An aspartate on a loop, its carboxylate and backbone both available for hydrogen bonding, is the most distinctive residue of this site on a DUF1801 domain-containing protein from Chloroflexota. Nearby, two helices offer valine and leucine side chains, and the chain ends in a short acidic tail.

The target sequence is: MVRNGRGRAKSTGRAPDAEDAPTVDGVVDAMEPGRAEIVSRLREIALELEGTNERTVYDGFFREWTPAVYVGARQLFHVHNFRSGLRATVFVGVSSLEPVALHSDEVSPAVRENVAATSGRTMKQVKFPLDSVEDLEPLMELVRLKWLLEVD

The starting design, a helical minibinder of 70 residues, is: MERIKRLLTRMVRSVLRNGLPPEKIVSILKKEERRLERNVRKLRSRGEDSSNTEAIIEIIRSLIRAVEAL

Computed backbone of the complex, before any changes:
């Protein structure tokens, strides 16, 4: 919201309509081949979870359409294709998914540490770099829990 | 459906073994139950099949009862 600091035109630019959303295939096809391969493998794994669907979601801060996978209306994750690398994000509610993630044997110590170290008062944006297909497993540990409970 | 029941049961046992308070997991499961009940009402209002969602609700209710009995 602009008050005296009205120099935020880039961050306050009008969001595109959902009708203008590109397909996930279109976004992935525009990626460098190595990155497209990683995201395609992630899509295969995630869409095997019952009840999931994919779409692109607009990020107004980065002005980017991101591949995302949902169960119903609940986002499981989305992926940014930054110049520095692919990065997945999982929204984790501090009063709901976080306690489960921190106590579940299905989540490795490394992922528990990532969740615990992520800042957030009510919602954490837990980040996963995706530099290779091996990086998908830490992400999917948390995604499977979120899919199973359908909570943030 | 049997797979989802096994996964949920294993998850609940795991978090309790690792020290999550029982009332916390019950609270989380009750939030999920309410969400799924709303989904059932939406599906029924659209004339859509809700039977899978109803089955998951029963699994969650069973787990809540089991944890509350501990």
């Amino acid at each position: 919201m602009v008050r005296n600091g009205r120099g935020r035109a880039k961050s306050t630019g009008r969001a595109p309509d959902a009708e203008d959303a590109p397909t996930v295939d279109g976004v992935v096809d525009a990626m460098e081949p190595g990155r497209a391969e990683i995201v395609s493998r992630l899509r295969e794994i995630a869409l095997e979870l019952e009840g999931t669907n994919e779409r692109t979601v607009y990020d107004g801060f980065f002005r980017e359409w991101t591949p995302a996978v949902y169960v119903g209306a609940r986002q499981l994750f989305h992926v940014h294709n930054f110049r520095s690398g692919l990065r997945a994000t999982v929204f984790v509610g501090v009063s709901s998914l976080e306690p489960v993630a921190l106590h579940s044997d299905e989540v490795s110590p490394a992922v528990r540490e990532n969740v615990a170290a992520t800042s957030g008062r009510t919602m954490k944006q837990v980040k996963f770099p995706l530099d290779s297909v091996e990086d998908l497993e830490p992400l999917m540990e948390l995604v499977r829990l979120k899919w199973l409970l359908e909570v943030d | 459906m049997e797979r989802i029941k096994r996964l949920l049961t294993r998850m609940v046992r795991s978090v309790l073994r690792n020290g999550l308070p029982p009332e916390k997991i019950v609270s989380i499961l009750k939030k999920e139950e309410r969400r799924l009940e709303r989904n059932v009402r939406k599906l029924r209002s659209r004339g859509e099949d809700s039977s899978n969602t109803e089955a998951i609700i029963e699994i969650i209710r069973s787990l809540i009862r089991a944890v509350e009995a501990l």

The aspartate is target D105, and the binder's first helix meets it with S14, R17 and N18. The same helix lays L7, L8, M11 and V15 across a hydrophobic patch that includes target V100, W147, L148 and L149. The second helix runs from target S95 toward the tail.

All structures and binding effects here come from computed models of the complex and their scoring, not from measurement. Each candidate is made from the best design so far, called the working design, and is compared with it. Replacements are always in the binder.

## Candidate 1: S14->M

Binder S14 rests against target D105 and hydrogen-bonds to both its backbone and its side chain. With methionine here, the candidate comes out far behind in the prediction, and no reliable binding mode emerges. Methionine has no hydroxyl and is probably too long for such a close approach.

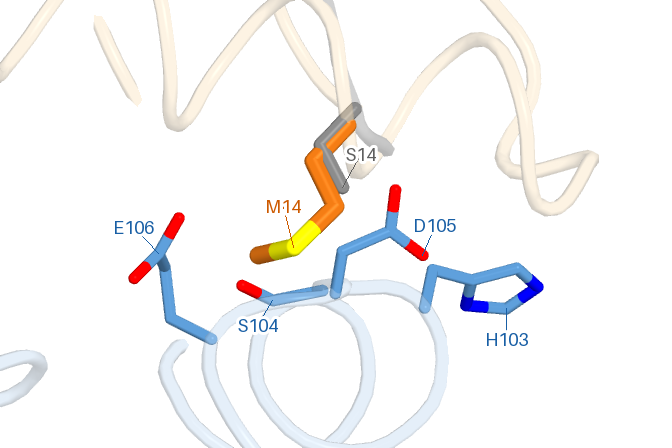
S14->M overlaid on the earlier pose near target H103 to E106, with the old side chain gray, the new one orange and target residues blue. Here and below, any dashes link polar atoms that lie close in one sampled model; the description keeps to bonds found in a majority of the models.

## Candidate 2: L8->Y/M11->L

In the first helix, L8 touches target L148, while M11 reaches target V100 and L149. The pair of replacements is predicted to be very harmful, leaving the binder's placement uncertain. A bulky tyrosine may crowd the patch, though this candidate cannot separate the two effects.

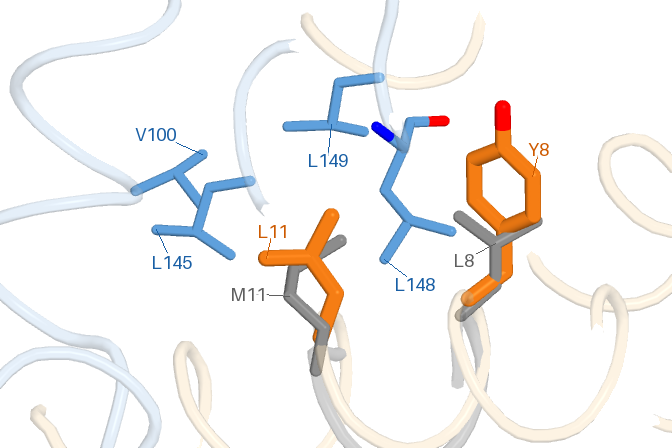
L8->Y/M11->L overlaid on the earlier pose, with target V100, L145, L148 and L149.

## Candidate 3: I4->W/N39->R

Binder I4 only grazes target E50 and L148, and N39, in the second helix, has no consistent partner. By the score this candidate is far inferior, and it yields no trustworthy complex. Both new side chains are larger and might obstruct docking, but the sparse original contacts explain little.

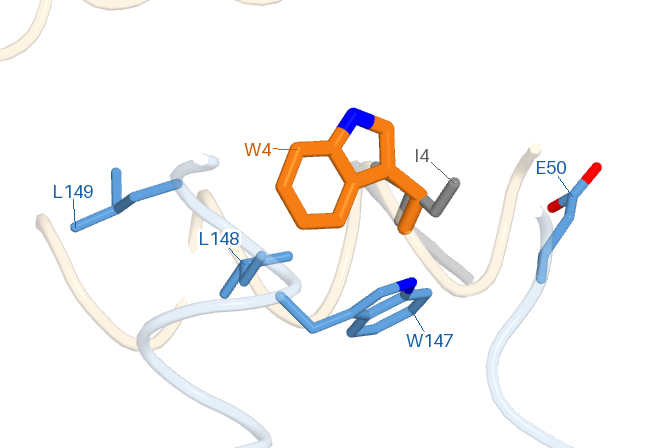
I4->W overlaid on the earlier pose, with target E50 and W147 to L149.

## Candidate 4: E32->D

E32, in the second helix, lies against target L149, close to the like charge of target E150. Shortening it to aspartate puts the design far behind in the prediction, without a dependable pose. Aspartate plausibly keeps the repulsion while losing the reach needed to cover the leucine.

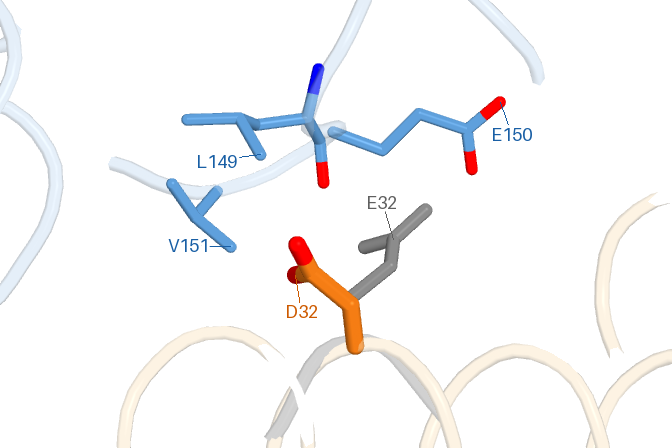
E32->D overlaid on the earlier pose, with target L149, E150 and V151.

## Candidate 5: R17->H/I25->Y

Binder R17 forms a salt bridge with target D105, and I25 brushes target V100. Together the replacements are predicted to do great harm, and no convincing arrangement is found. The shorter, mostly neutral histidine probably gives up the bridge, although tyrosine's bulk could also be responsible.

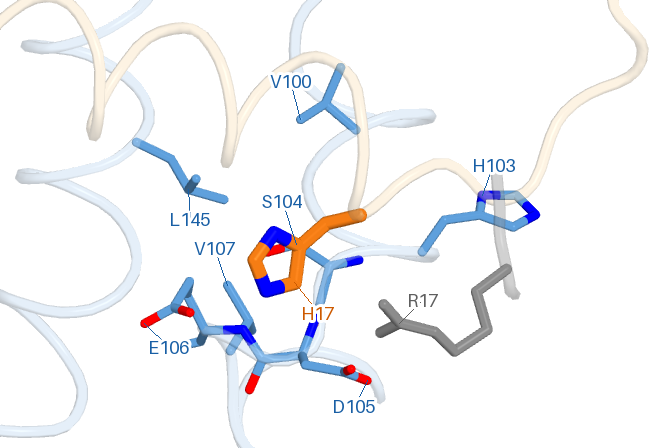
R17->H overlaid on the earlier pose, with target residues including H103, D105 and E106.

## Candidate 6: V15->L

Binder V15 sits against target V100, H103 and S104. With leucine in its place, the candidate comes out far ahead in the prediction and becomes the working design.

L15 touches target V100 and H103. Farther away, binder R35 and T53 gain hydrogen bonds to the backbone of target V151 and D152, respectively. The longer side chain may fill its space better and settle the binder in a position that also engages the tail.

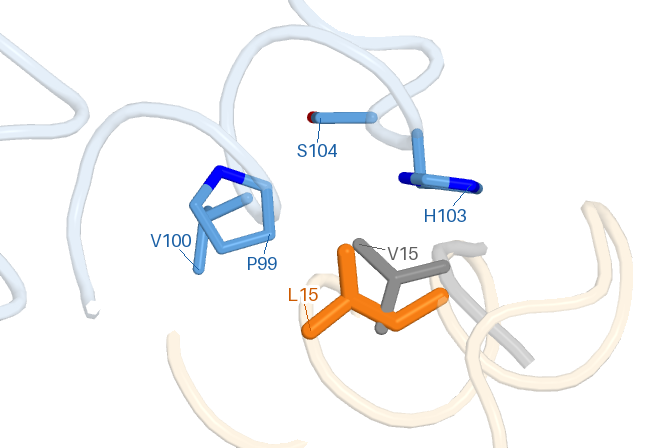
V15->L beside target P99, V100, H103 and S104.

## Candidate 7: I28->V/N39->K

Binder I28 contacts target S96 and V100, and N39 now hydrogen-bonds to the backbone of target D152. The combination is inferior by the score. V28 keeps both partners and K39 forms a salt bridge with target E150, but binder K24 loses its bond to target S95 and binder I56 leaves target V151. Those losses may outweigh the new bridge.

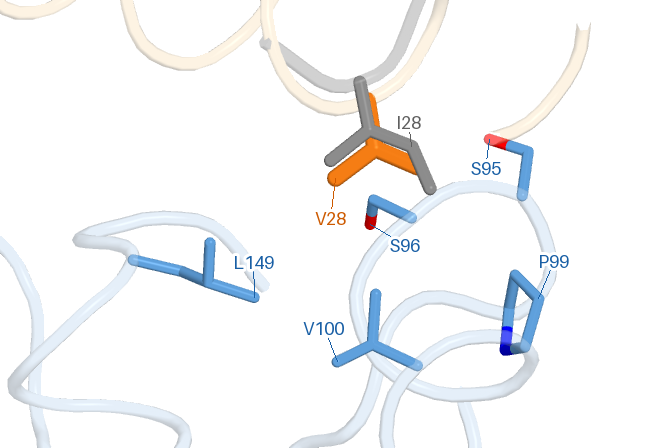
I28->V among target S95, S96, P99, V100 and L149.

## Candidate 8: I28->W/R35->V

Binder I28 lies on target S96 and V100, while R35 pairs with target E150 and hydrogen-bonds to the backbone from L149 to V151. This candidate falls far behind in the prediction and cannot be docked with confidence. Valine cannot supply arginine's polar contacts, and tryptophan may not fit; either could be enough.

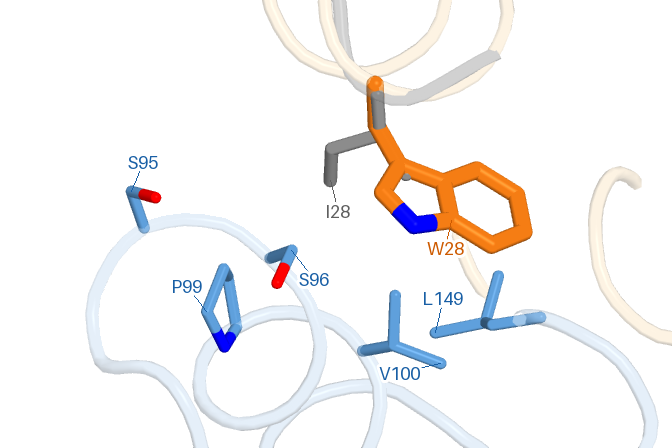
I28->W overlaid on the earlier pose, with target S95, S96, P99, V100 and L149.

## Candidate 9: M11->L/E32->Q

Binder M11 spans target V100 and L149, and E32 also leans on L149. The pair is predicted to be helpful, and both replacements enter the working design.

L11 nestles against target V100, L145 and L148. Q32 keeps its packing and adds hydrogen bonds to the backbone of target L148 and L149, though binder S14 loses its bond to the D105 side chain. Unlike glutamate, glutamine can donate to backbone carbonyls, and it brings no negative charge toward the tail. That is a plausible benefit, but the credit cannot be divided. Leucine's acceptance here also makes tyrosine the likelier problem in candidate 2.

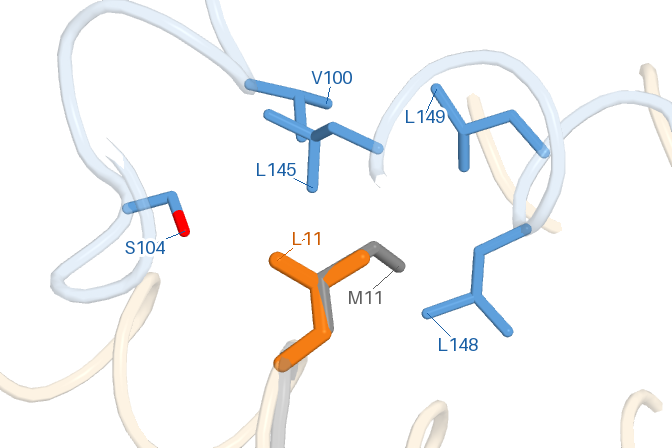
M11->L among target V100, S104, L145, L148 and L149.

## Candidate 10: R17->E

This replacement reverses the charge of binder R17, the salt-bridge partner of target D105. It comes out behind in the prediction. E17 puts one carboxylate near another, and several contacts with target V151 and D152 disappear. Turning attraction into repulsion is the likely cause.

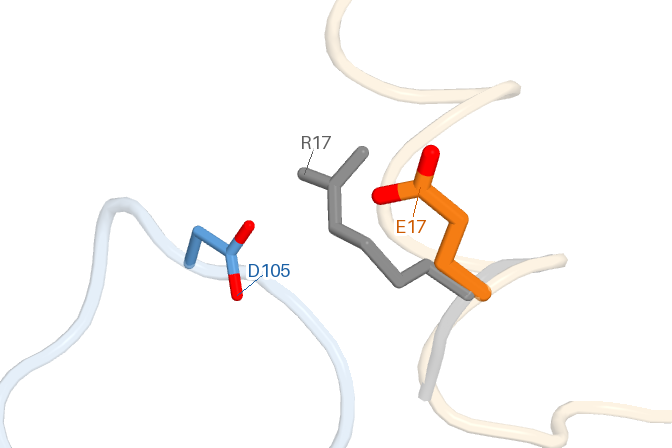
R17->E next to target D105.

## Candidate 11: R17->Y/L20->Y

Binder R17 pairs with target D105, and L20, in the loop after the first helix, touches target H103. The double tyrosine is far inferior by the score. Y20 spreads over target P99, V100 and H103, but Y17 finds no lasting partner and binder K24 loses its hold on target S95 and P99. The added packing apparently cannot make up for what is lost.

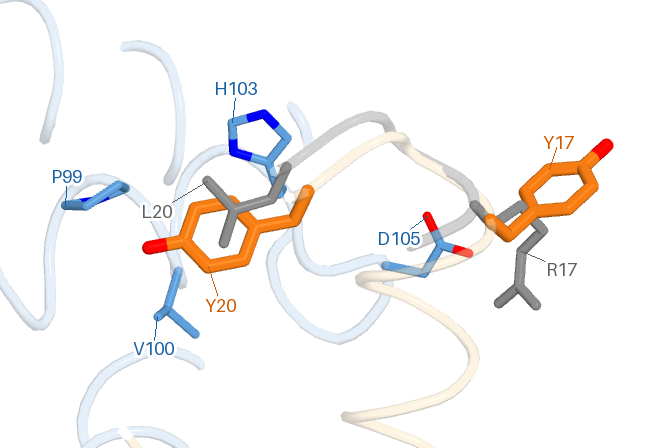
R17->Y/L20->Y with target P99, V100, H103 and D105.

## Candidate 12: L7->R/S14->T

Binder L7 covers target W147 and L148, and S14 hydrogen-bonds to the backbone of target D105. The prediction finds these replacements harmful. R7 retains only L148, while T14 touches target S104 and D105 without the hydrogen bond. Threonine's extra methyl may misalign its hydroxyl, although the lost tryptophan contact could contribute.

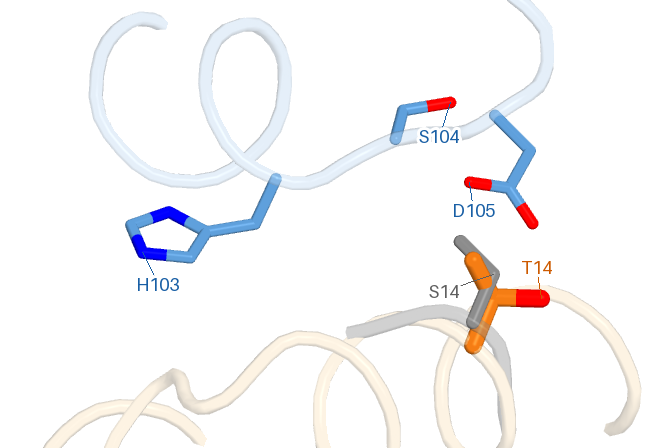
S14->T beside target H103, S104 and D105.

## Candidate 13: N39->K/I60->V

Binder N39 bonds to the backbone of target D152, whereas I60, in the third helix, makes no regular contact with the target. The candidate is superior by the score, and both replacements are carried forward.

K39 forms a salt bridge with target D152, V60 stays out of the interface, and binder S14 regains its bond to the D105 side chain. Lysine seems suited to the acidic tail, yet it also appears in the inferior candidate 7, paired with E150. Its value may depend on context, and an indirect effect of V60 remains possible.

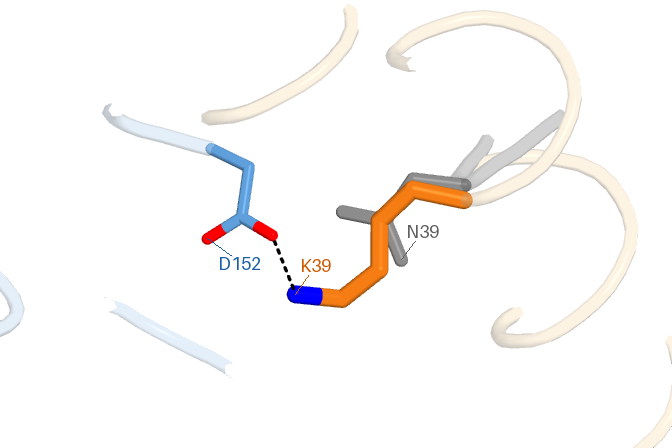
N39->K next to target D152.

## Candidate 14: L8->M/K24->T

Binder L8 touches target L148, and K24 hydrogen-bonds to the backbone of target S95. The changes are predicted to be harmless but bring no gain, so the working design stays. M8 only skims L148, binder L11 loses contact with it, and T24 has no stable partner. The bond to S95 therefore looks dispensable.

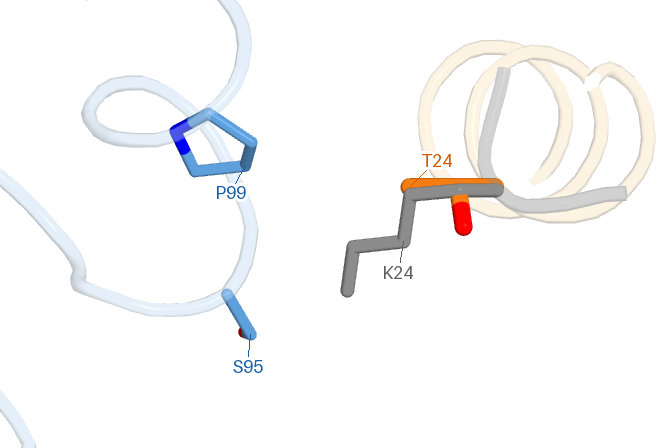
K24->T near target S95 and P99.

## Candidate 15: S14->K/R35->Q

Binder S14 holds target D105. R35 bridges to target E150, bonds to the L149 backbone and lies against the like-charged target R74. Replacing both leaves the candidate far behind in the prediction. The binder adopts a different pose in which neither new residue steadily engages the target, perhaps because two separate polar anchors go at once.

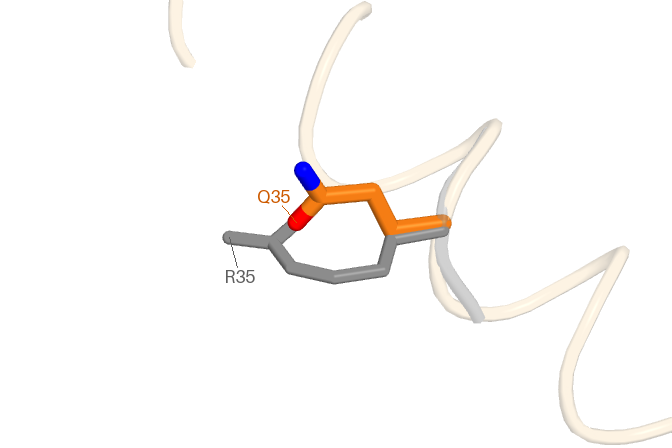
R35->Q with the old binder overlaid on the new pose and no target residue near enough to draw.

## Candidate 16: L8->M/I28->V

Binder L8 rests on target L148, and I28 on target S96 and V100. This candidate comes out about level in the prediction and is not adopted. Both new residues keep those partners, and V28 adds target L149. Modest hydrophobic exchanges seem tolerable here, which cautions against blaming valine alone for candidate 7.

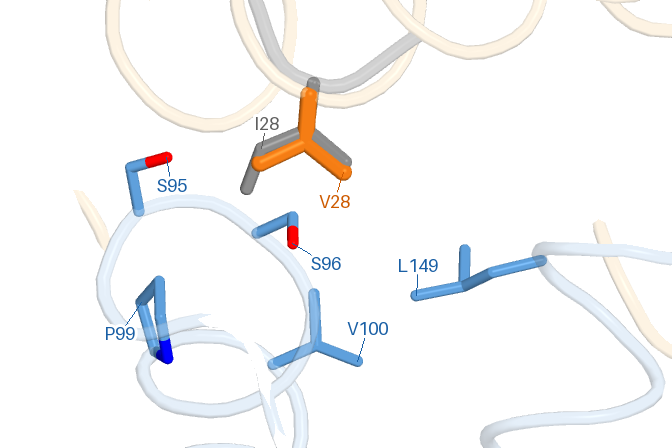
I28->V with target S95, S96, P99, V100 and L149.

## Candidate 17: L7->E/K39->R

Binder L7 contacts target W147 and L148, while K39 pairs with target D152. By the score the result is roughly equal, and the working design is retained. R39 preserves the bridge and adds packing against D152. E7 touches only L148, binder L8 and L11 slip off that leucine, and S14 loses its backbone bond to target D105. Both replacements may be harmless, or their effects may cancel.

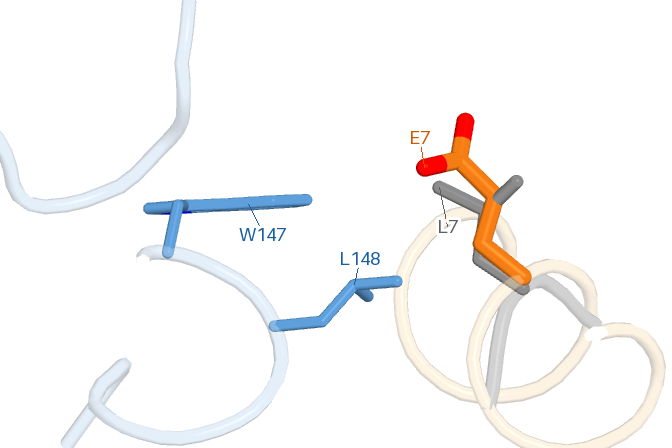
L7->E beside target W147 and L148.

## Candidate 18: L8->A/L15->I

Binder L8 meets target L148, and L15 meets target V100, H103 and S104. The pair is predicted to be harmful. I15 keeps the same neighbours, but A8 hardly reaches L148, binder I28 leaves target V100, and binder Q32 loses part of its grip on target L148 and L149. Alanine's small size or isoleucine's different branching may loosen the fit.

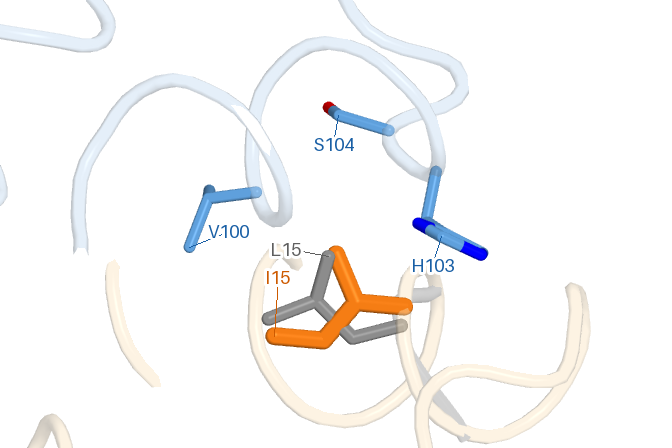
L15->I against target V100, H103 and S104.

## Candidate 19: S14->Y

In the working design, S14 bonds to both the backbone and the side chain of target D105. Tyrosine proves far inferior by the score, giving no credible complex. It has a hydroxyl, but at the far end of a large ring, and as with methionine there is probably too little room.

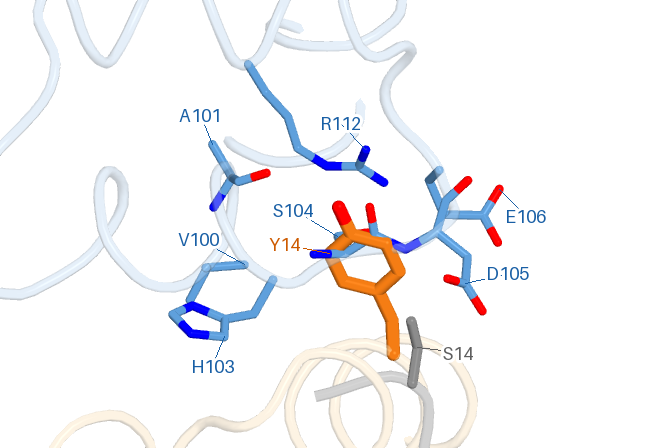
S14->Y overlaid on the earlier pose, with target residues including H103 to E106 and R112.

## What this target wants from a binder

The best design overall is candidate 13, which carries M11->L/V15->L/E32->Q/N39->K/I60->V. It comes out far ahead of the start in the prediction, and its interface is modelled with confidence.

Its sequence is: MERIKRLLTRLVRSLLRNGLPPEKIVSILKKQERRLERKVRKLRSRGEDSSNTEAIIEIVRSLIRAVEAL

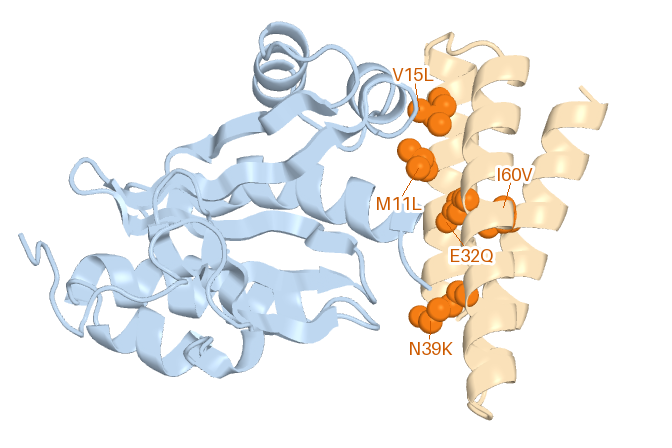
The final complex, with the target pale blue, the binder pale orange and side chains that differ from the start shown as orange spheres.

At the centre, the predictions favor medium-sized aliphatic side chains over target V100, L145 and L148. Leucine at binder position 15 has the clearest support, since it gives a large gain on its own. Leucine at 11 belongs to a helpful pair. Position 8 accepts leucine or methionine, and 28 accepts isoleucine or, in one setting, valine. Candidates with large aromatics at 4, 8, 20, 25 or 28 all fall far behind, though each carries a second replacement.

At the loop around target D105, the predictions favor a small hydrogen-bonding serine at binder position 14 and a positive arginine at 17. Bulk at 14 and negative charge at 17 are the things to avoid. Binder N18 bonds to target H103 and D105, and binder R10 pairs with target E106, but neither is tested by replacement.

Toward the acidic tail, the predictions favor hydrogen-bond donors and positive charge: glutamine at binder position 32 for the backbone of target L148 and L149, arginine at 35 for target E150, and lysine or arginine at 39 for target D152. These preferences rest on paired replacements, whereas aspartate at 32 is predicted to be very harmful by itself and is best avoided.